Designing a minibinder against RimM

The target is RimM, a ribosome maturation factor from Chlorobium phaeobacteroides.

Target sequence: MDLFLTGTILKPKGLKGEVKVLPVTDFPELFLSRKSYLAGKSDASVMPLNVLKASLSKGFAWLFFEGVDTLEKAEKLSGMHLFVEEKELARQPTGRAYLHELIGMKVLDGNRYEAGVISDILKMPAHEVYEVQANGRKILIPAVEEFVEEIDMAGRYMVVPRFDEFL

Starting binder, 86 residues: MKKKKKNLTKEERRKLYLLVVKIVQLHREGGDVDEILELIKEFKGFLDDDDKSEVKTMIEVVKILKNNKRPIPEEMLFLLFVYIDQ

Here is the predicted structure of the unmutated complex.
Amino acid sequence: MDLFLTGTILKPKGLKGEVKVLPVTDFPELFLSRKSYLAGKSDASVMPLNVLKASLSKGFAWLFFEGVDTLEKAEKLSGMHLFVEEKELARQPTGRAYLHELIGMKVLDGNRYEAGVISDILKMPAHEVYEVQANGRKILIPAVEEFVEEIDMAGRYMVVPRFDEFL
Amino acid sequence: MKKKKKNLTKEERRKLYLLVVKIVQLHREGGDVDEILELIKEFKGFLDDDDKSEVKTMIEVVKILKNNKRPIPEEMLFLLFVYIDQ
Repeated sequence: MDLFLTGTILKPKGLKGEVKVLPVTDFPELFLSRKSYLAGKSDASVMPLNVLKASLSKGFAWLFFEGVDTLEKAEKLSGMHLFVEEKELARQPTGRAYLHELIGMKVLDGNRYEAGVISDILKMPAHEVYEVQANGRKILIPAVEEFVEEIDMAGRYMVVPRFDEFL
Repeated sequence: MKKKKKNLTKEERRKLYLLVVKIVQLHREGGDVDEILELIKEFKGFLDDDDKSEVKTMIEVVKILKNNKRPIPEEMLFLLFVYIDQ
């Protein structure tokens, strides 16, 4: 039986058995609907854990498991890996179409020369990431004021003064 | 020790953002997983002890994925941004 690592328990939270989970998946939203996992320190020795409650916050999963209702019990799960069987992978959701008005916007460097063009916007838990087509490559620029100095919607450009840091 | 996250300077924040970008870009380009691991370890070095523990677990997960010849989820690598934006 092939088991697929889909999450790892990081640490307990609170006094009632909740645990923070690192999602090991491109589809962390599946944590909201899965009813059970096979849990173990490795895939050679696993036991079932049934989910009572699940939530997502800032890209991490927060789970309550059946029978794990105290801090002490939750602490014993720290570092435990969560696996699913191959058949559960066939239930992965499809991506959603995403249209963003910034696609096609020019990206200027600190001298205001065109350095690239926005090709996609990646939605992330902390902030968006601009995917920029530049010199035959697609590079990634975090949409934070540390890097993006100016956005002019009317002129259809943004300024990334130290653009070369991303090359 | 459950107080506000470590105070990062503006230059430290820039460096950490660039490390995460480099990690994901290297991964997208099919780069060496061992190099990805070294970059995640460098990122971890800037974090407080609580966050270091969580990123250490991510490093262990990447090693497991490598050893089992399974792909590293890009979404998991992007979670490194969360440790900067606190």

The site has two main patches. The binder's first helix lies against target L140, P142, F147 and F166, with charged residues nearby. Its third and fourth helices cover target L10, L22, V24, D26 and F60, and the fourth reaches toward target H127.

All structures and binding changes here come from computer modelling, and none is measured. Each variant is compared with the parent, meaning the best design so far. Edits always refer to the binder, and target residues are labelled as such.

1. True or false: E11P with L79F changes predicted binding very little. Result: False; it deteriorates sharply. E11 only grazes target R162, and proline makes no steady contact. F79 keeps leucine's contacts with target G59 and F60 and adds L22, while binder E54 loses its salt bridge to target K11. Proline may strain the first helix, or the ring may crowd the interface.

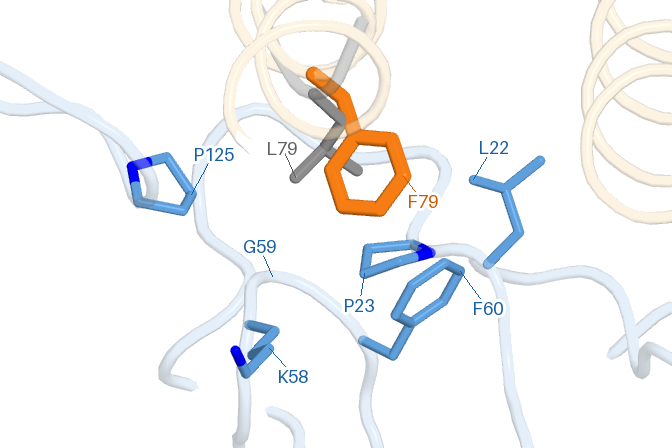
L79F near target L22, G59 and F60, with the old side chain gray, the new one orange and target residues blue. Dashes in these pictures mark polar contacts in a single prediction; the text counts only contacts that most of the models share.

2. Would you keep or drop the variant with R14Q and E75I? Result: Either way; predicted binding hardly shifts, and the parent stays. Glutamine gives up the salt bridge to target E165 and the hydrogen bond to the target E146 backbone. It also replaces a like-charge encounter with target R162 by a hydrogen bond, which may compensate. I75 keeps the backbone hydrogen bond to target D26.

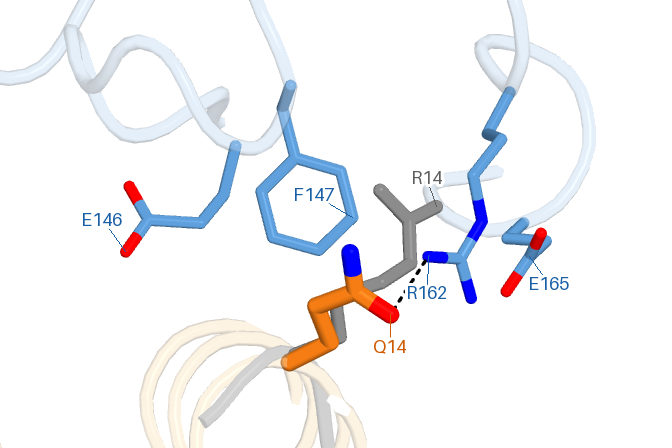
R14Q beside target E146, F147, R162 and E165.

3. After R13S, R14K and I64V, does predicted binding go down? Result: No, it stays level. The arginines' salt bridges to target E146 and E165 disappear, K14 retains only packing on target F147, and the shorter V64 scarcely reaches target H81. These contacts appear dispensable.

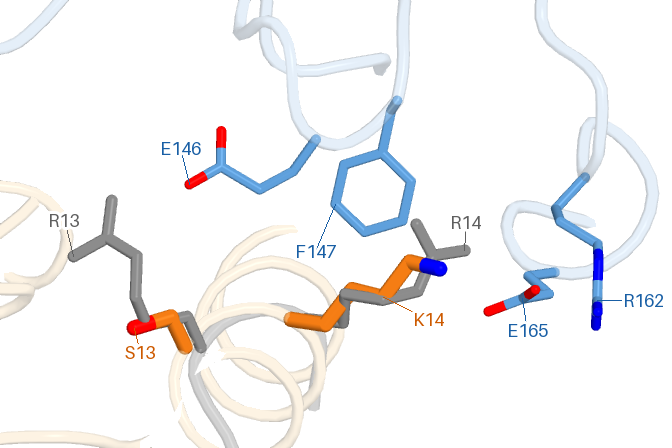
R14K and R13S near target E146, F147 and E165.

4. Suppose someone swaps in R14H, M58F and V61M. Is that an upgrade? Result: No, a predicted downgrade. H14 still packs on target F147 and hydrogen-bonds to target E165. F58 meets target L22 as methionine does, and M61 adds target H81, but binder T57 and M76 lose contact with target T8 and L22, respectively. Two larger side chains on the third helix may displace their neighbors.

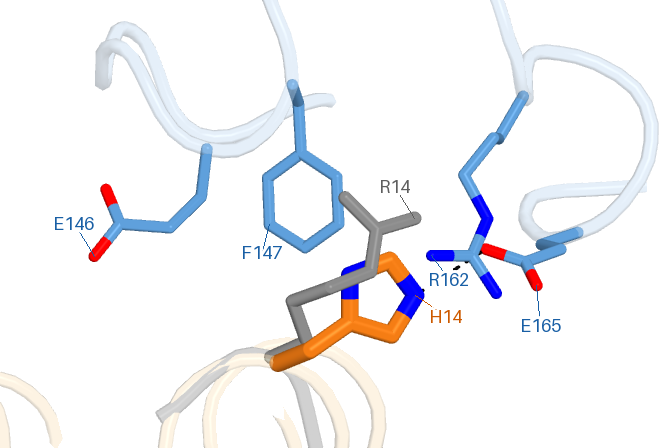
R14H among target F147, R162 and E165.

5. Does the variant with E54L and L65F bind more tightly or more loosely in the model? Result: More loosely than the parent. Leucine trades salt bridges with target K11 and K20 for nonpolar contact with target L22 and F60. F65 still packs only on target V24. Lost charge pairing, extra bulk or both could be responsible.

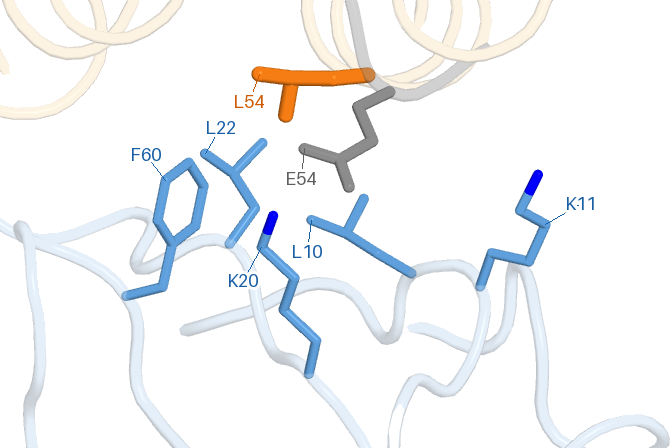
E54L with target L10, K11, K20, L22 and F60.

6. True or false: R13K with F81N changes predicted binding very little. Result: True. K13 loses the salt bridge to target E146. F81 packs on target H127, V129 and P142, whereas asparagine contacts only H127, adding a hydrogen bond. Binder F78 picks up target V129, perhaps covering for the missing ring.

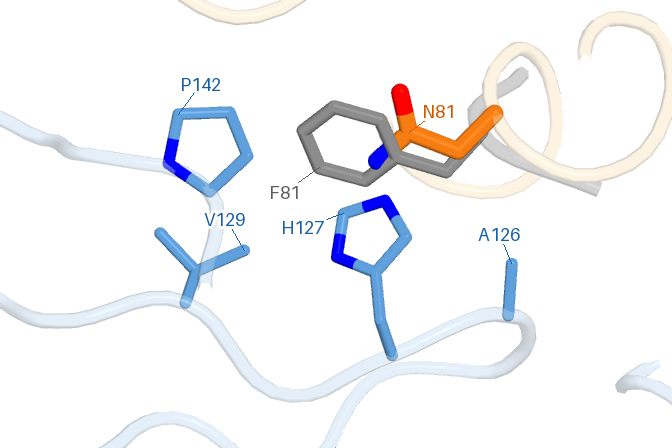
F81N near target H127, V129 and P142.

7. Would you keep or drop Q25T with V61A? Result: Drop it; predicted binding suffers. Threonine loses glutamine's hydrogen bond to the target K138 backbone and its packing on target I139. Alanine only brushes target T8 and V24, which valine packs against. Both replacements seem too short, though their effects cannot be separated.

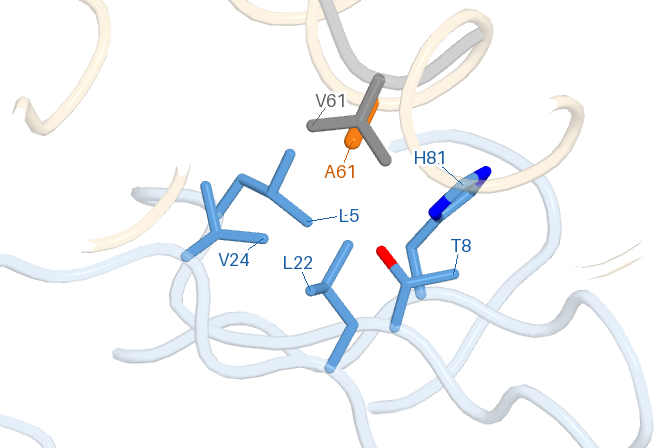
V61A facing target L5, T8 and V24.

8. With T57H and P73V, does predicted binding fall? Result: Yes, steeply. H57 keeps target L10 but exchanges target T8 for G79. V73 touches target V24, T25 and D26 just as proline does, yet binder E74 and E75 both lose their backbone hydrogen bonds to target D26. Proline's rigidity may position that backbone, although the larger histidine could also shift the fit.

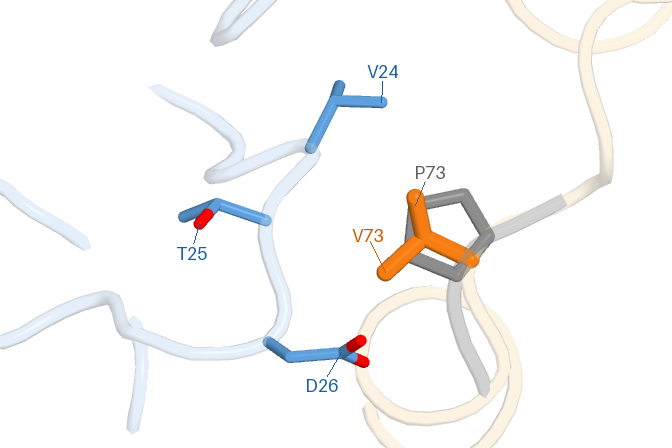
P73V beside target V24, T25 and D26.

9. Would swapping in V21F and F81Y be an upgrade? Result: No, the prediction is more of a wash. F21 gains target I139 but leaves target P142, and Y81 loses target V129. Binder Y17 also loses target H127 and P142. The larger side chains seem to rearrange the packing without improving it.

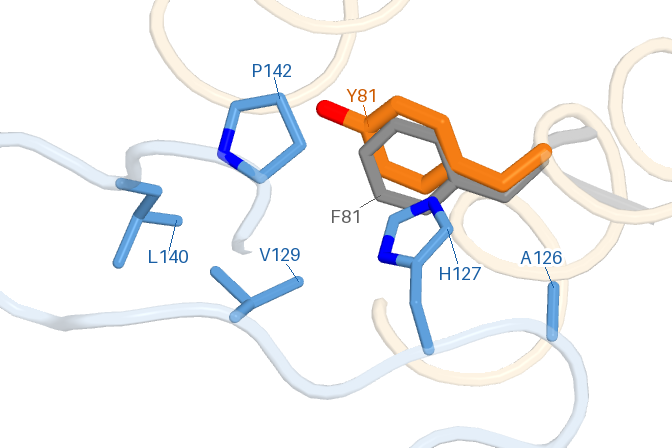
F81Y near target H127, V129 and P142.

10. Is binding expected to be tighter or looser with K2Y, L18I and E75I? Result: Neither; it is about the same. Position 2 has no steady target contact before or after. I18 preserves leucine's packing on target F147, E165 and F166, suggesting that either shape suits this largely aromatic patch. I75 keeps target D26 and adds P28.

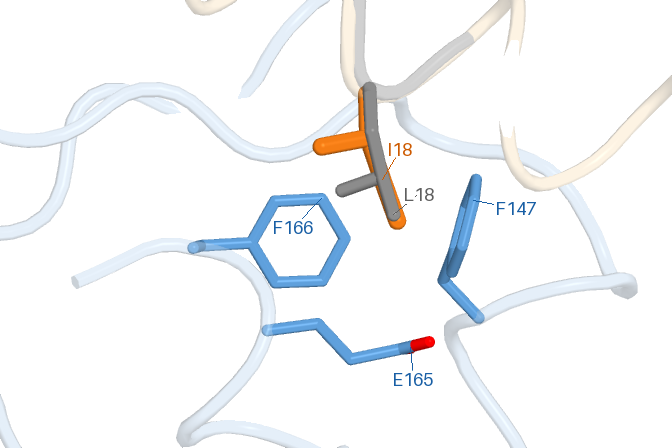
L18I against target F147, E165 and F166.

11. True or false: E38N, V61D and E75R together change predicted binding very little. Result: True. Position 38 stays clear of the target. Aspartate, close to valine in size, still packs on target V24 and now hydrogen-bonds to target T8, which may offset the cost of a charge there. R75 reaches target M124 and the K123 backbone, so it too could be compensating.

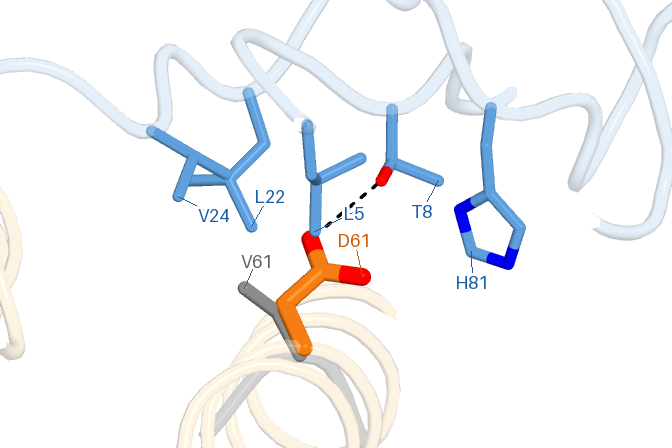
V61D with target L5, T8 and V24.

12. Would you keep or drop E11D, Y17I and Q25M? Result: Either way; predicted binding barely moves, and the parent stays. D11 makes no steady contact. I17 retains target P142 and F147 but loses H127, V144 and E146. M25 gives up the hydrogen bond to target K138 while packing on target I139 and L140, so a long nonpolar side chain may stand in for glutamine.

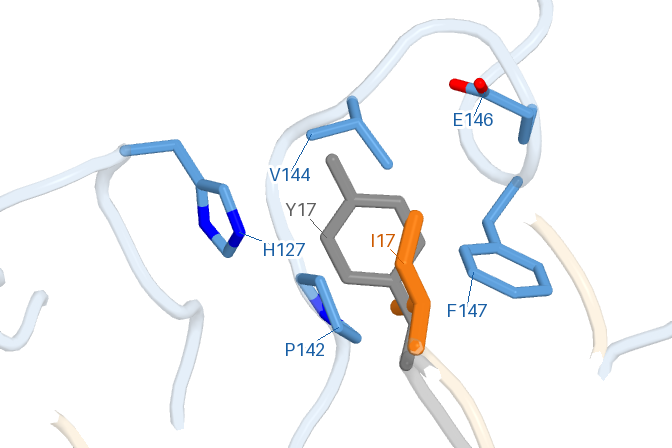
Y17I near target H127, P142 and F147.

13. After K2Y and L65Y, does predicted binding go down? Result: Yes, by a large margin. Y2 has no steady contact and Y65 packs on target V24 as leucine does, so the contacts do not explain the drop. K2Y is tolerated in variant 10, while both variants with a ring at 65 fare worse, which suggests limited room there.

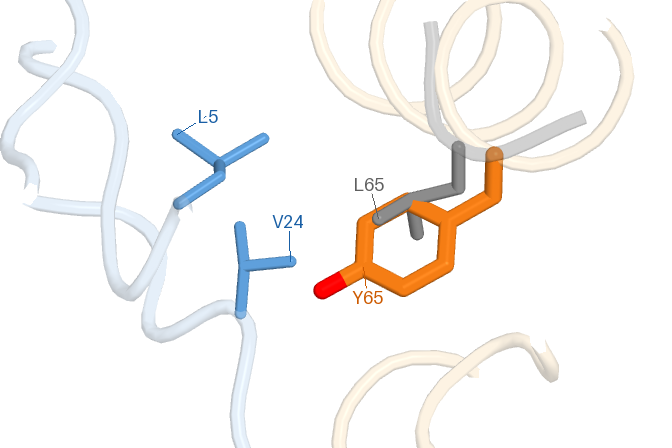
L65Y beside target L5 and V24.

14. Suppose R28H, E75Y and F81N go in together. Is that an upgrade? Result: Yes, a predicted upgrade, and this variant becomes the parent. H28 loses the salt bridge to target E131, and N81 only skims target A126. Y75 keeps the backbone hydrogen bond to target D26, packs on target P23, P28, G59 and P125, and hydrogen-bonds to the target G59 backbone. A ring with a hydroxyl seems well suited to these prolines and the available backbone, making it the likeliest contributor, though it is never tested alone.

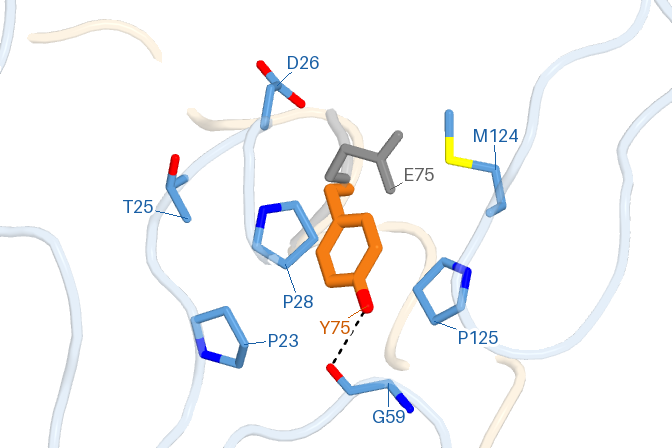
E75Y among target P23, D26, P28, G59 and P125.

15. Do H28R and F43I give tighter or looser predicted binding than the parent? Result: Tighter, and both edits are carried forward. Arginine restores the salt bridge to target E131 and the packing on target L140, which binder V21 also regains. Its length and charge plausibly explain the gain. Position 43 has no steady target contact, but an indirect effect through the binder's fold remains possible.

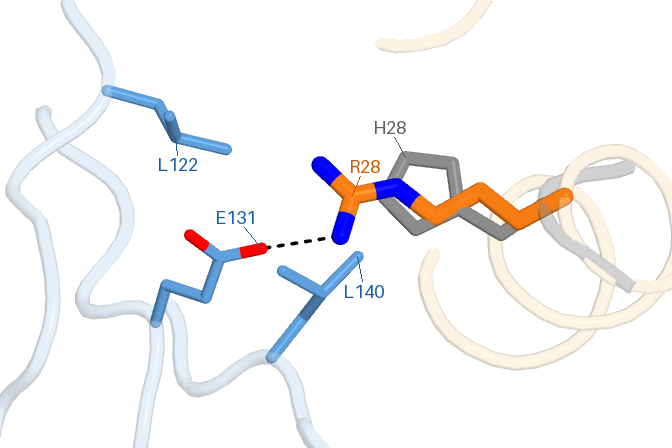
H28R with target L122, E131 and L140.

Variant 15 is the best overall. It differs from the start by F43I, E75Y and F81N, has a confidently modelled interface, and is predicted to bind far better.

Final binder: MKKKKKNLTKEERRKLYLLVVKIVQLHREGGDVDEILELIKEIKGFLDDDDKSEVKTMIEVVKILKNNKRPIPEYMLFLLNVYIDQ

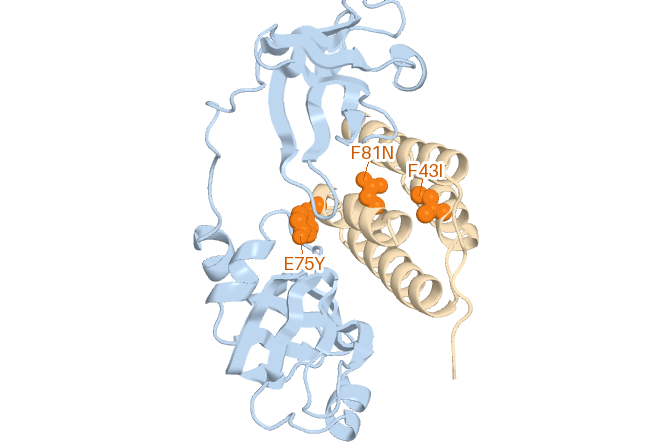
The final complex, with the target pale blue, the binder pale orange and side chains that differ from the start as orange spheres.

What does this target want from a binder? The predictions favor nonpolar packing on both patches. Binder Y17, L18, V21 and V24 cover the surface around target L140 and F147, with some freedom in shape at 17, 18 and 21. Binder M58, V61, L65 and M76 meet target L22 and V24, while L79, V82 and Y83 cover target F60.

Around that packing, the predictions favor tyrosine at binder position 75, arginine at 28 opposite target E131, and a long side chain at 25. They also support keeping binder E54 beside target K11 and K20, and P73 ahead of the backbone that bonds to target D26. The salt bridges from binder 13 and 14 and the ring at 81 appear optional.

The clearest thing to avoid is an aromatic ring at binder position 65. Proline at 11, larger side chains at 57, 58 or 79, and a marked size change at 61 also accompany weaker predicted binding, though always alongside other edits.